The target was ComE operon protein 2, a bacterial protein, of which this sequence may represent a single domain: MERISWNQYFMAQSHLLALRSTCERLAVGATIVRDKRIIAGGYNGSIAGDVHCADVGCYVIDHHCVRTIHAEMNAILQCAKFGAPTADAEIYVTHFPCLHCCKAIIQAGIRTVYYAKRL

Its binding site combined a helical surface, adjoining loops and an exposed strand. The starting binder was a nanobody: QVQLQESGGGLVQAGGSLRLSCAASGSVSKNGFMGWYRQAPGKEREFVAGIMSAGQVDYADSVKGRFTISRDNAKNTVYLQMNSLKPEDTAVYYCAVLGLETVEDDPDFNVIKVYWGQGTQVTVSS

This is the structural model for those sequences.
Amino acid sequence: MERISWNQYFMAQSHLLALRSTCERLAVGATIVRDKRIIAGGYNGSIAGDVHCADVGCYVIDHHCVRTIHAEMNAILQCAKFGAPTADAEIYVTHFPCLHCCKAIIQAGIRTVYYAKRL
Amino acid sequence: QVQLQESGGGLVQAGGSLRLSCAASGSVSKNGFMGWYRQAPGKEREFVAGIMSAGQVDYADSVKGRFTISRDNAKNTVYLQMNSLKPEDTAVYYCAVLGLETVEDDPDFNVIKVYWGQGTQVTVSS
Repeated sequence: MERISWNQYFMAQSHLLALRSTCERLAVGATIVRDKRIIAGGYNGSIAGDVHCADVGCYVIDHHCVRTIHAEMNAILQCAKFGAPTADAEIYVTHFPCLHCCKAIIQAGIRTVYYAKRL
Repeated sequence: QVQLQESGGGLVQAGGSLRLSCAASGSVSKNGFMGWYRQAPGKEREFVAGIMSAGQVDYADSVKGRFTISRDNAKNTVYLQMNSLKPEDTAVYYCAVLGLETVEDDPDFNVIKVYWGQGTQVTVSS
């Protein structure tokens, strides 16, 4: 059996994280990687202590669910919370980042984004 | 290789206007981000304005109502119209692009990188 590539491995972790998503519209997973180590992961979900979209439905403004925090942002915030540097890290995300996540990725000093071509 | 060419900076008096341009060589993804950041002496680089290829925009609170971002997807060019300029707007302005794809290692994944321009100086005199 051929070994999977590092990119296949890290993207597979992001797909697994997406399976924990509480958003009914789109399940997204993200993994932040530095030196071939996973330093954070996230999925799109409600703010801690708030209700989940799966329980009460999405609160949609301008075609976006605003009840949840995006996977990319949750992963970056995990780095901030636990003190893992994001500069020059890579992020593997199941979908192309929205505008706000693009801003955060750039500001965090993440230089490379991998996203899946199709789900 | 990706190259970003910025233009339009300069010296203006307070209340004046400037228009910045940034042209990106290469292919920008259909969902790509283009934006402007600025860095004043002694400060951290900060977000000014951003635009997605589909037209969604965002602005820093300090520039809302005075600055307008736009893009020409056919030319891979982003613009920043800066009106009612204040001395506090004095900074080096950098173009940032996320979404120029590379296809080097894996055909099943899209690889995009963050690219920065060299910067253009904007100076607003009182």

Both chains are numbered sequentially, without an antibody scheme. The binder's CDR1, CDR2 and framework covered the target's Phe96, Leu99, Cys102, Lys103 and Ile106, while CDR3 ran alongside the target strand around Val113 and Tyr115. All structures and binding outcomes here were computed, not measured. Each round edited the reference, meaning the best design so far.

Round 1 made Phe109Ile + Asn110Gly in CDR3. The phenylalanine had rested against target Asn7, Gln8 and Met11, and the asparagine against target Tyr115 and Lys117. The variant was predicted to bind more tightly and became the reference. Isoleucine traded the target's Gln8 for its Tyr114, while glycine gave up the side-chain contacts but kept a backbone hydrogen bond to target Tyr115. Together, the smaller residues may have let the loop settle better against the strand.

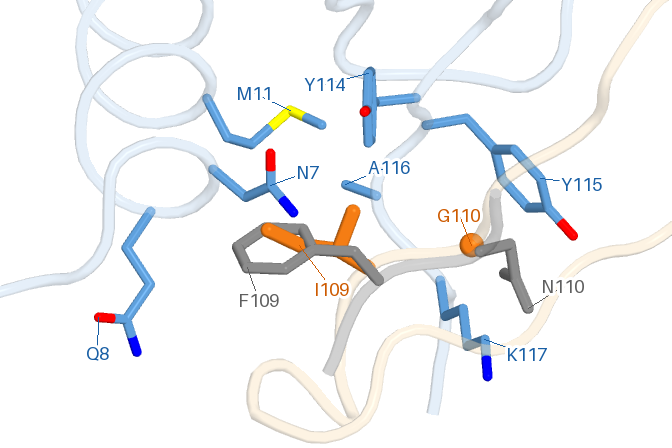
Phe109Ile + Asn110Gly, with old side chains gray, new ones orange and target residues, including Asn7, Met11, Tyr114 and Tyr115, blue. Here and below, any dashes link polar atoms that lie close in one sampled model; the text goes by what most predictions agree on, which may be fewer bonds.

Round 2 tried Asp58Leu + Ile112Pro. The CDR2 aspartate had touched target Leu99 and His100 and formed a salt bridge with Lys103. The CDR3 isoleucine had contacted target Phe96 and Val113, pairing backbones with the latter. Predicted binding was far weaker. The binder could not be placed reliably, so its new contacts were unknown. Proline restricts the backbone and lacks an amide hydrogen, which may have disturbed strand pairing.

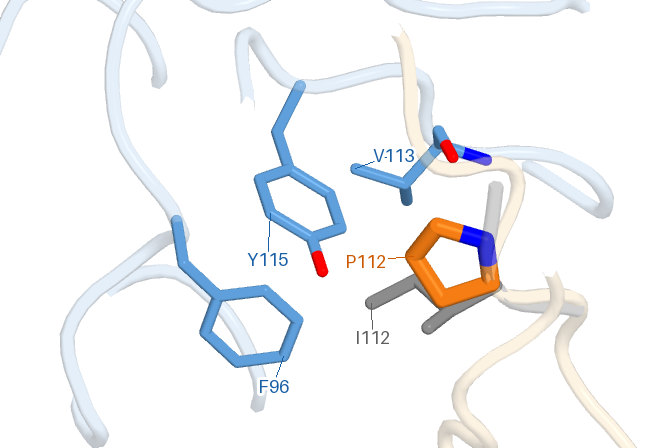
Ile112Pro beside target Phe96, Val113 and Tyr115.

Round 3 brought Ile51Leu + Asp58Ser to CDR2, where the isoleucine had grazed target Leu99 and the aspartate had paired with target Lys103. Predicted binding hardly changed, and the reference stayed. Leucine remained peripheral, while serine touched target Leu99 and hydrogen-bonded to Lys103, suggesting that a neutral polar group could stand in for the charge.

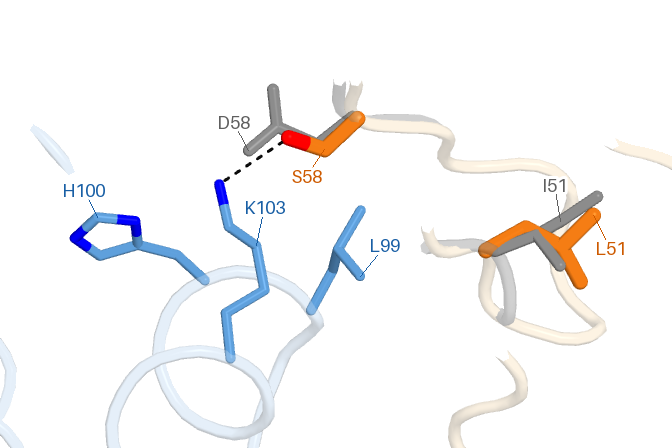
Ile51Leu + Asp58Ser with target Leu99, His100 and Lys103.

Round 4 combined Ile109Leu + Lys113Glu in CDR3. The isoleucine had met target Asn7, Met11 and Tyr114, and the lysine had lain against target Thr112. This design was predicted to bind about as well as the reference and was not kept. Leucine lost target Met11, and glutamate only skimmed target Arg111 and Thr112. Neither lost packing contact appeared essential.

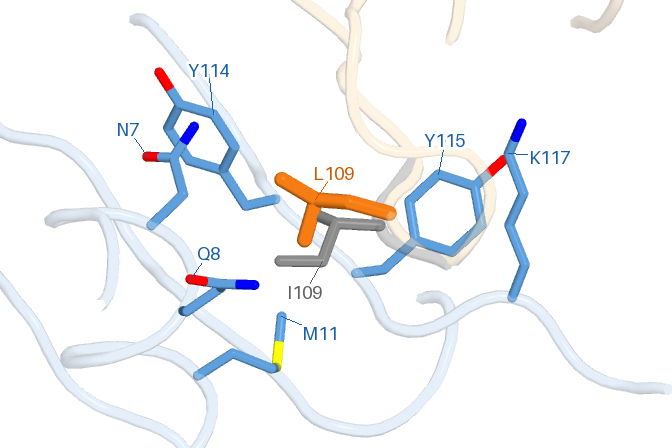
Ile109Leu among target Asn7, Met11 and Tyr114.

In round 5, Ile51Phe + Leu100Ile replaced a CDR2 residue that had brushed target Leu99 and a CDR3 residue that had brushed target Tyr115. Predicted binding stayed level, leaving the reference in place. Neither new side chain held a consistent contact, so these hydrophobic swaps probably offered the target little.

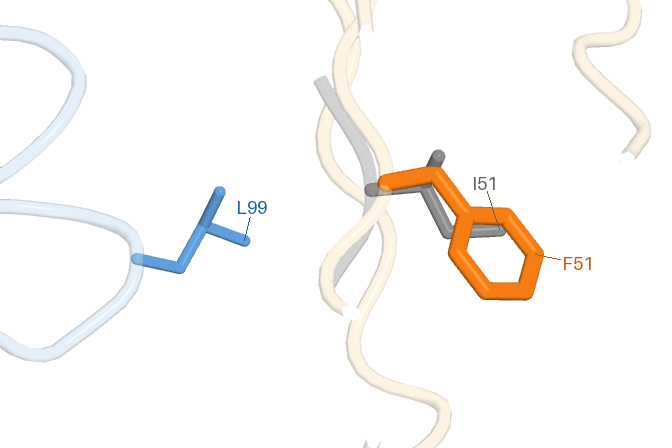
Ile51Phe shown with target Leu99.

Round 6 tested Asn31Asp + Ile109Leu. The CDR1 asparagine had leaned on target Phe96, and the isoleucine on target Asn7, Met11 and Tyr114. There was no clear change in predicted binding, and neither edit was kept. Aspartate made only slight contact with target Phe96, and leucine again lost target Met11. Both spots seemed to tolerate looser packing.

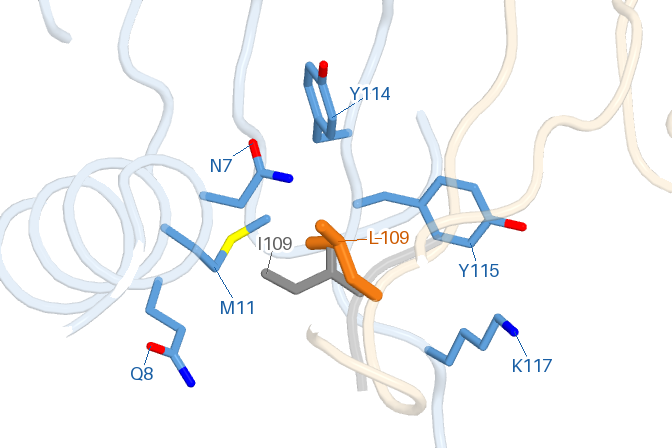
Ile109Leu near target Asn7, Gln8, Met11 and Tyr114.

Round 7 introduced Gln56Ile + Leu98Ile. The CDR2 glutamine had lightly touched target Leu99, and the CDR3 leucine had just reached target Phe96 and Cys102. The variant was predicted to bind more weakly and was dropped. Binder Ile56 stayed marginal, while Ile98 settled against target Cys102 and Ile106. Added contact did not explain the loss, although isoleucine's branching near the backbone may have suited position 98 poorly.

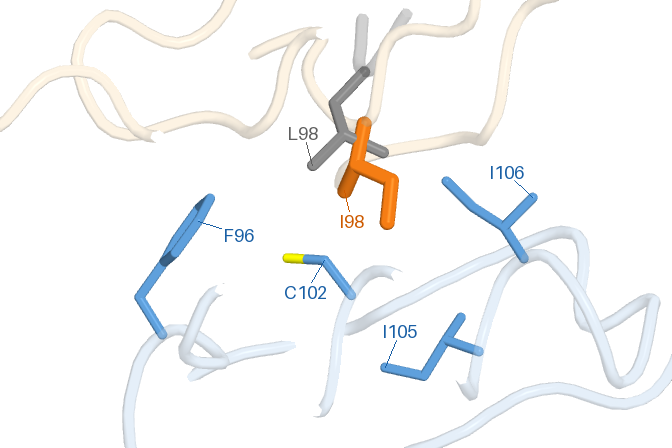
Leu98Ile with target Phe96, Cys102 and Ile106.

Round 8 made Phe33Ile + Asp58Lys. The CDR1 ring had covered target Cys102 and Ile106, and the aspartate had held the salt bridge to target Lys103. Predicted binding became much weaker, so the reference stood. Isoleucine merely grazed target Leu99, the new lysine put a positive charge near target Lys103, and binder Met52 lost its hold on the helix. Charge repulsion and lost hydrophobic cover were both plausible causes.

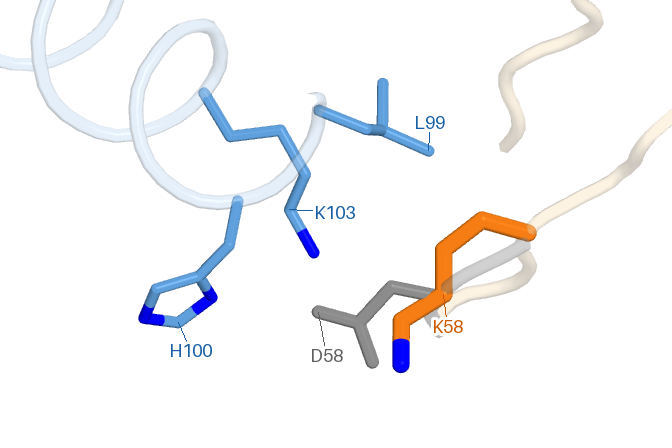
Asp58Lys beside target Leu99, His100 and Lys103.

Round 9 paired Asp58Thr + Leu100Tyr. The aspartate had engaged target Leu99, His100 and Lys103, while the leucine had sat at the edge of target Tyr115. Binding was predicted to be much the same, and the reference was retained. Threonine kept only target Leu99, and tyrosine found no lasting partner. Binder Phe33 gained contact with target Leu99 and Lys103, perhaps offsetting the missing salt bridge.

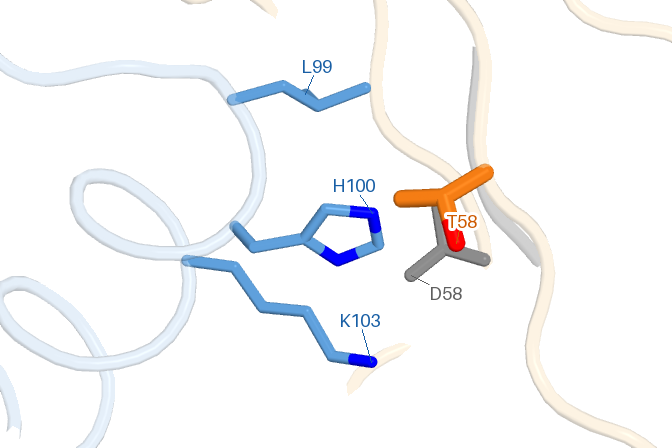
Asp58Thr with target Leu99, His100 and Lys103.

Round 10 applied Asp108Gln + Ile109His to CDR3. The aspartate's backbone had bonded to that of target Lys117, and the isoleucine had nestled among target Asn7, Met11 and Tyr114. Predicted binding was weaker, and the pair was discarded. Glutamine preserved the backbone bond, while histidine touched target Met11 and Ala116 but left Asn7 and Tyr114. A polar ring may have fitted this patch less well than an aliphatic chain.

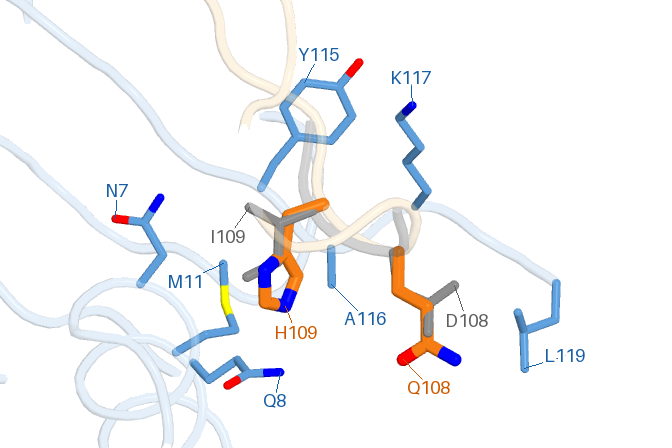
Asp108Gln + Ile109His near target Asn7, Met11, Ala116 and Lys117.

Round 11 tried Gly50Ser + Asp58Gln in CDR2. The glycine had scarcely reached target Leu99, and the aspartate had contacted target Leu99, His100 and Lys103. The design was predicted to bind far more weakly and was set aside. Serine stayed marginal and glutamine hydrogen-bonded to target His100 and Lys103, so the new contacts offered no clear explanation. Binder Met52 lost target Cys102, possibly because a side chain at position 50 crowded its neighbours.

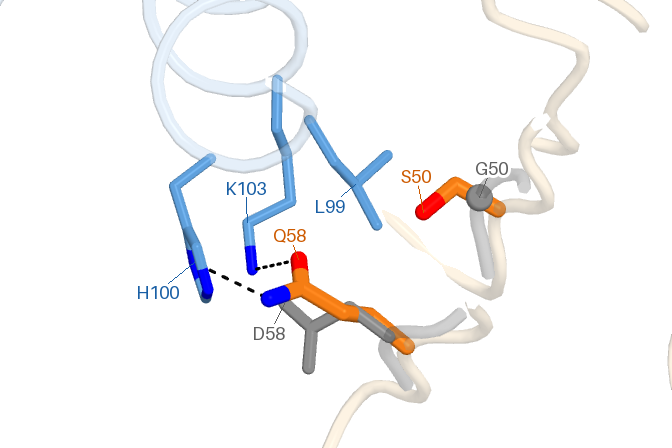
Gly50Ser + Asp58Gln beside target Leu99, His100 and Lys103.

In round 12, Asp58Tyr + Ile112Met replaced the charged partner of target Lys103 and the residue lying against target Phe96 and Val113. Predicted binding was essentially unchanged, and the reference stayed. Tyrosine lay across target Leu99, His100 and Lys103. Methionine kept the backbone bond and added target Pro97 and Tyr115. Broader packing may have balanced the loss of the salt bridge.

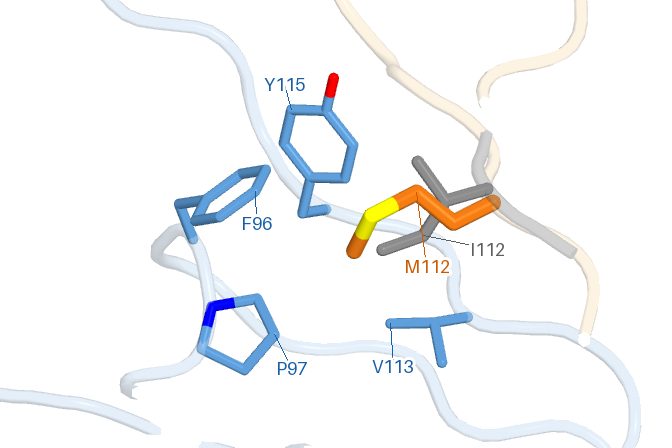
Ile112Met among target Phe96, Pro97, Val113 and Tyr115.

Round 13 tested Leu98Ile + Lys113Phe. The leucine had made glancing contact with target Phe96 and Cys102, and the lysine had rested on target Thr112. Much weaker predicted binding ruled the pair out. Isoleucine again reached target Cys102 and Ile106, and phenylalanine still met target Thr112. These contacts did not account for the drop, though a second loss involving binder Ile98 added to the suspicion against it.

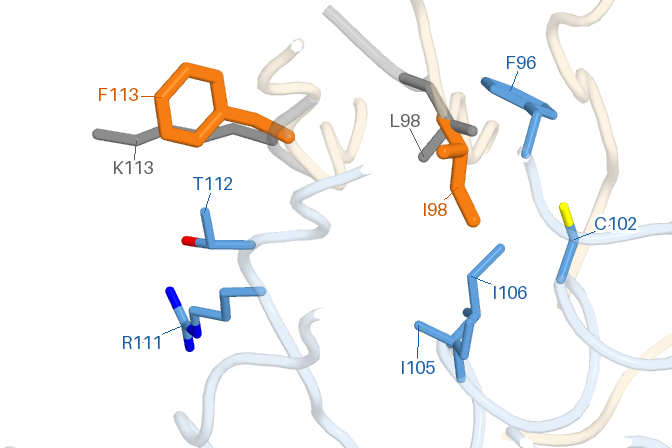
Leu98Ile + Lys113Phe with target Cys102, Ile106, Arg111 and Thr112.

Round 14 made Asp58Met + Gly110Asn. The aspartate had bridged to target Lys103, and the glycine had paired backbones with target Tyr115. The variant was predicted to bind more weakly and was not carried forward. Methionine spread over target Leu99, His100 and Lys103, while the restored asparagine added packing and hydrogen bonding with target Tyr115. Since other designs had tolerated losing the salt bridge, glycine's backbone freedom may have mattered more than these additions.

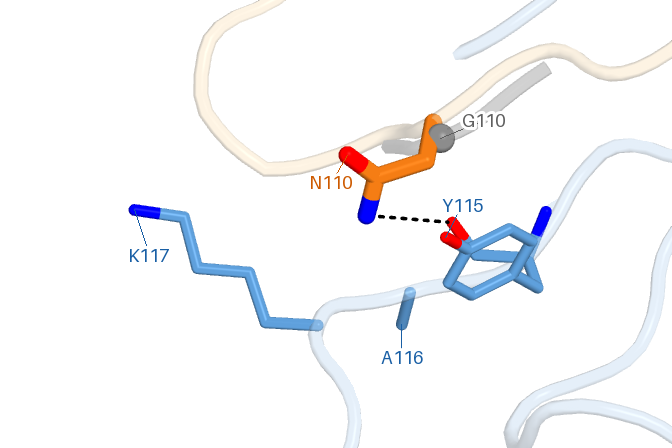
Gly110Asn alongside target Tyr115, Ala116 and Lys117.

Round 15 introduced Val103Tyr + Ile112Pro in CDR3. The valine had skimmed target Asn7, and the isoleucine had sat against target Phe96 and Val113. Predicted binding was far weaker, and the reference held. Tyrosine made no stable contact. Proline kept a backbone bond to target Val113 and touched Tyr115, but lost Phe96. Both proline designs had now fared badly, suggesting that its rigid ring suited this stretch poorly.

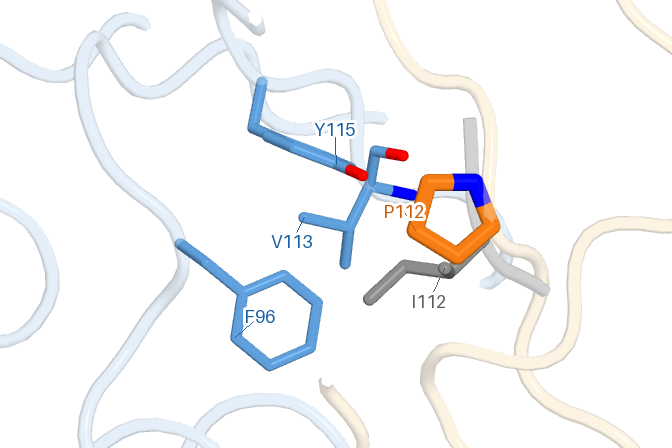
Ile112Pro with target Phe96, Val113 and Tyr115.

Round 16 combined Asn31Gly + Leu98Asp. The asparagine had rested on target Phe96, and the leucine had lightly met target Phe96 and Cys102. Predicted binding remained comparable, and neither edit was adopted. Both new residues made only faint contact, and binder Val114 lost its packing and backbone bond with target Arg111. Those interactions appeared dispensable, though the contacts did not show why a charge was tolerated here.

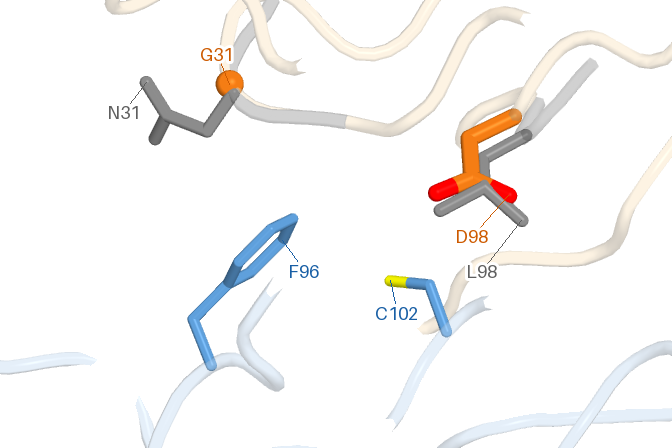
Asn31Gly + Leu98Asp near target Phe96 and Cys102.

Round 17 tried Leu98Phe + Ile112Leu. The leucine had only brushed target Phe96 and Cys102, while the isoleucine had contacted target Phe96 and Val113. Predicted binding was stronger, making this the new reference. Phenylalanine covered target Cys102 and Ile106, and the new leucine added target Pro97 and Tyr115 while keeping the backbone bond. Binder Ile98 and Met112 had reached the same residues without a gain, so the benefit probably lay in side-chain shape or in the combination.

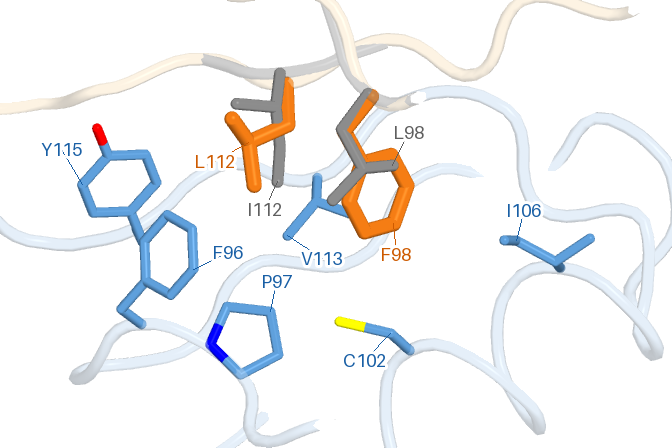
Leu98Phe + Ile112Leu among target Phe96, Pro97, Cys102, Ile106 and Tyr115.

Round 18 made Leu100Glu + Val114Thr in CDR3. The leucine had grazed target Tyr115, and the valine had touched target Ile106 and Arg111, with a backbone bond to the latter. The variant was predicted to bind more tightly and replaced the reference. Glutamate lay against target Tyr115 and hydrogen-bonded to it, while threonine kept target Ile106 but lost Arg111. The new polar contact, which neither isoleucine nor tyrosine had made from position 100, may have outweighed that loss, though the edits were not tested separately.

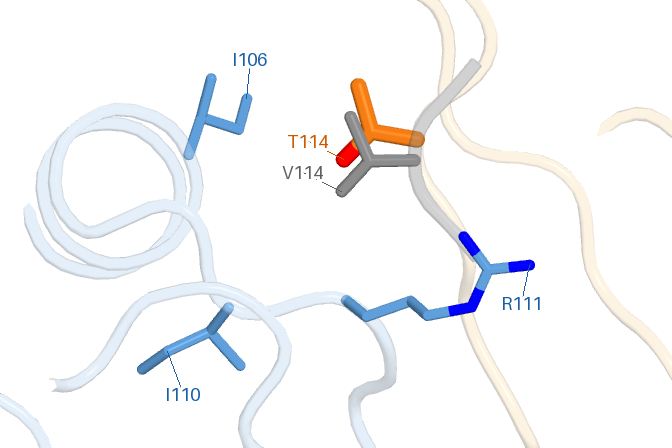
Val114Thr beside target Ile106, Ile110 and Arg111.

The best design overall came from round 18 and carried Leu98Phe + Leu100Glu + Phe109Ile + Asn110Gly + Ile112Leu + Val114Thr, all in CDR3. It was predicted to bind far more tightly than the starting nanobody, with a confidently modelled interface. Its sequence was: QVQLQESGGGLVQAGGSLRLSCAASGSVSKNGFMGWYRQAPGKEREFVAGIMSAGQVDYADSVKGRFTISRDNAKNTVYLQMNSLKPEDTAVYYCAVFGEETVEDDPDIGVLKTYWGQGTQVTVSS

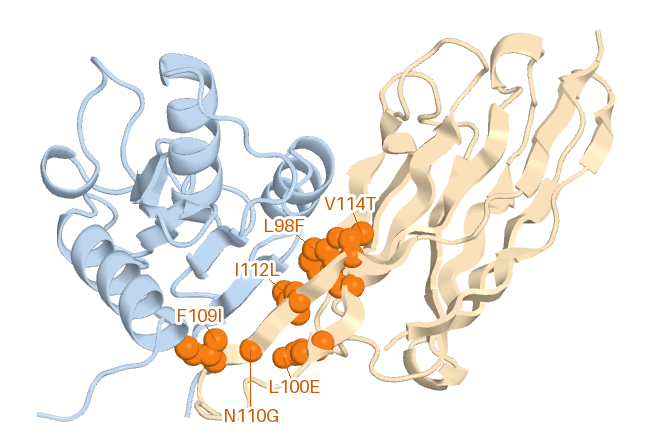
The whole final complex, with the target pale blue, the binder pale orange and side chains that differ from the start as orange spheres.

Against this target, the predictions favored hydrophobic cover for the helix bearing Leu99, Cys102 and Ile106, supplied by binder Phe33, Tyr37, Met52, Phe98 and Trp116. Opposite target Lys103, binder Asp58 provided a salt bridge, although designs with serine, threonine or tyrosine there fared similarly.

They also favored a CDR3 paired with the target strand through the backbones of binder positions 108, 110 and 112. The preferred loop had an aliphatic side chain at 109, glycine at 110, leucine at 112 against target Phe96 and Pro97, and glutamate at 100 as a hydrogen-bond partner for target Tyr115. Threonine at 114 was enough to maintain contact with target Ile106.

The predictions argued most consistently against proline at binder position 112 and isoleucine at 98. Large losses also accompanied lysine at 58 with removal of the ring at 33, and serine at 50 with glutamine at 58. Because edits came in pairs, each single-position preference remained an inference, and extra contacts alone were no guarantee of stronger predicted binding.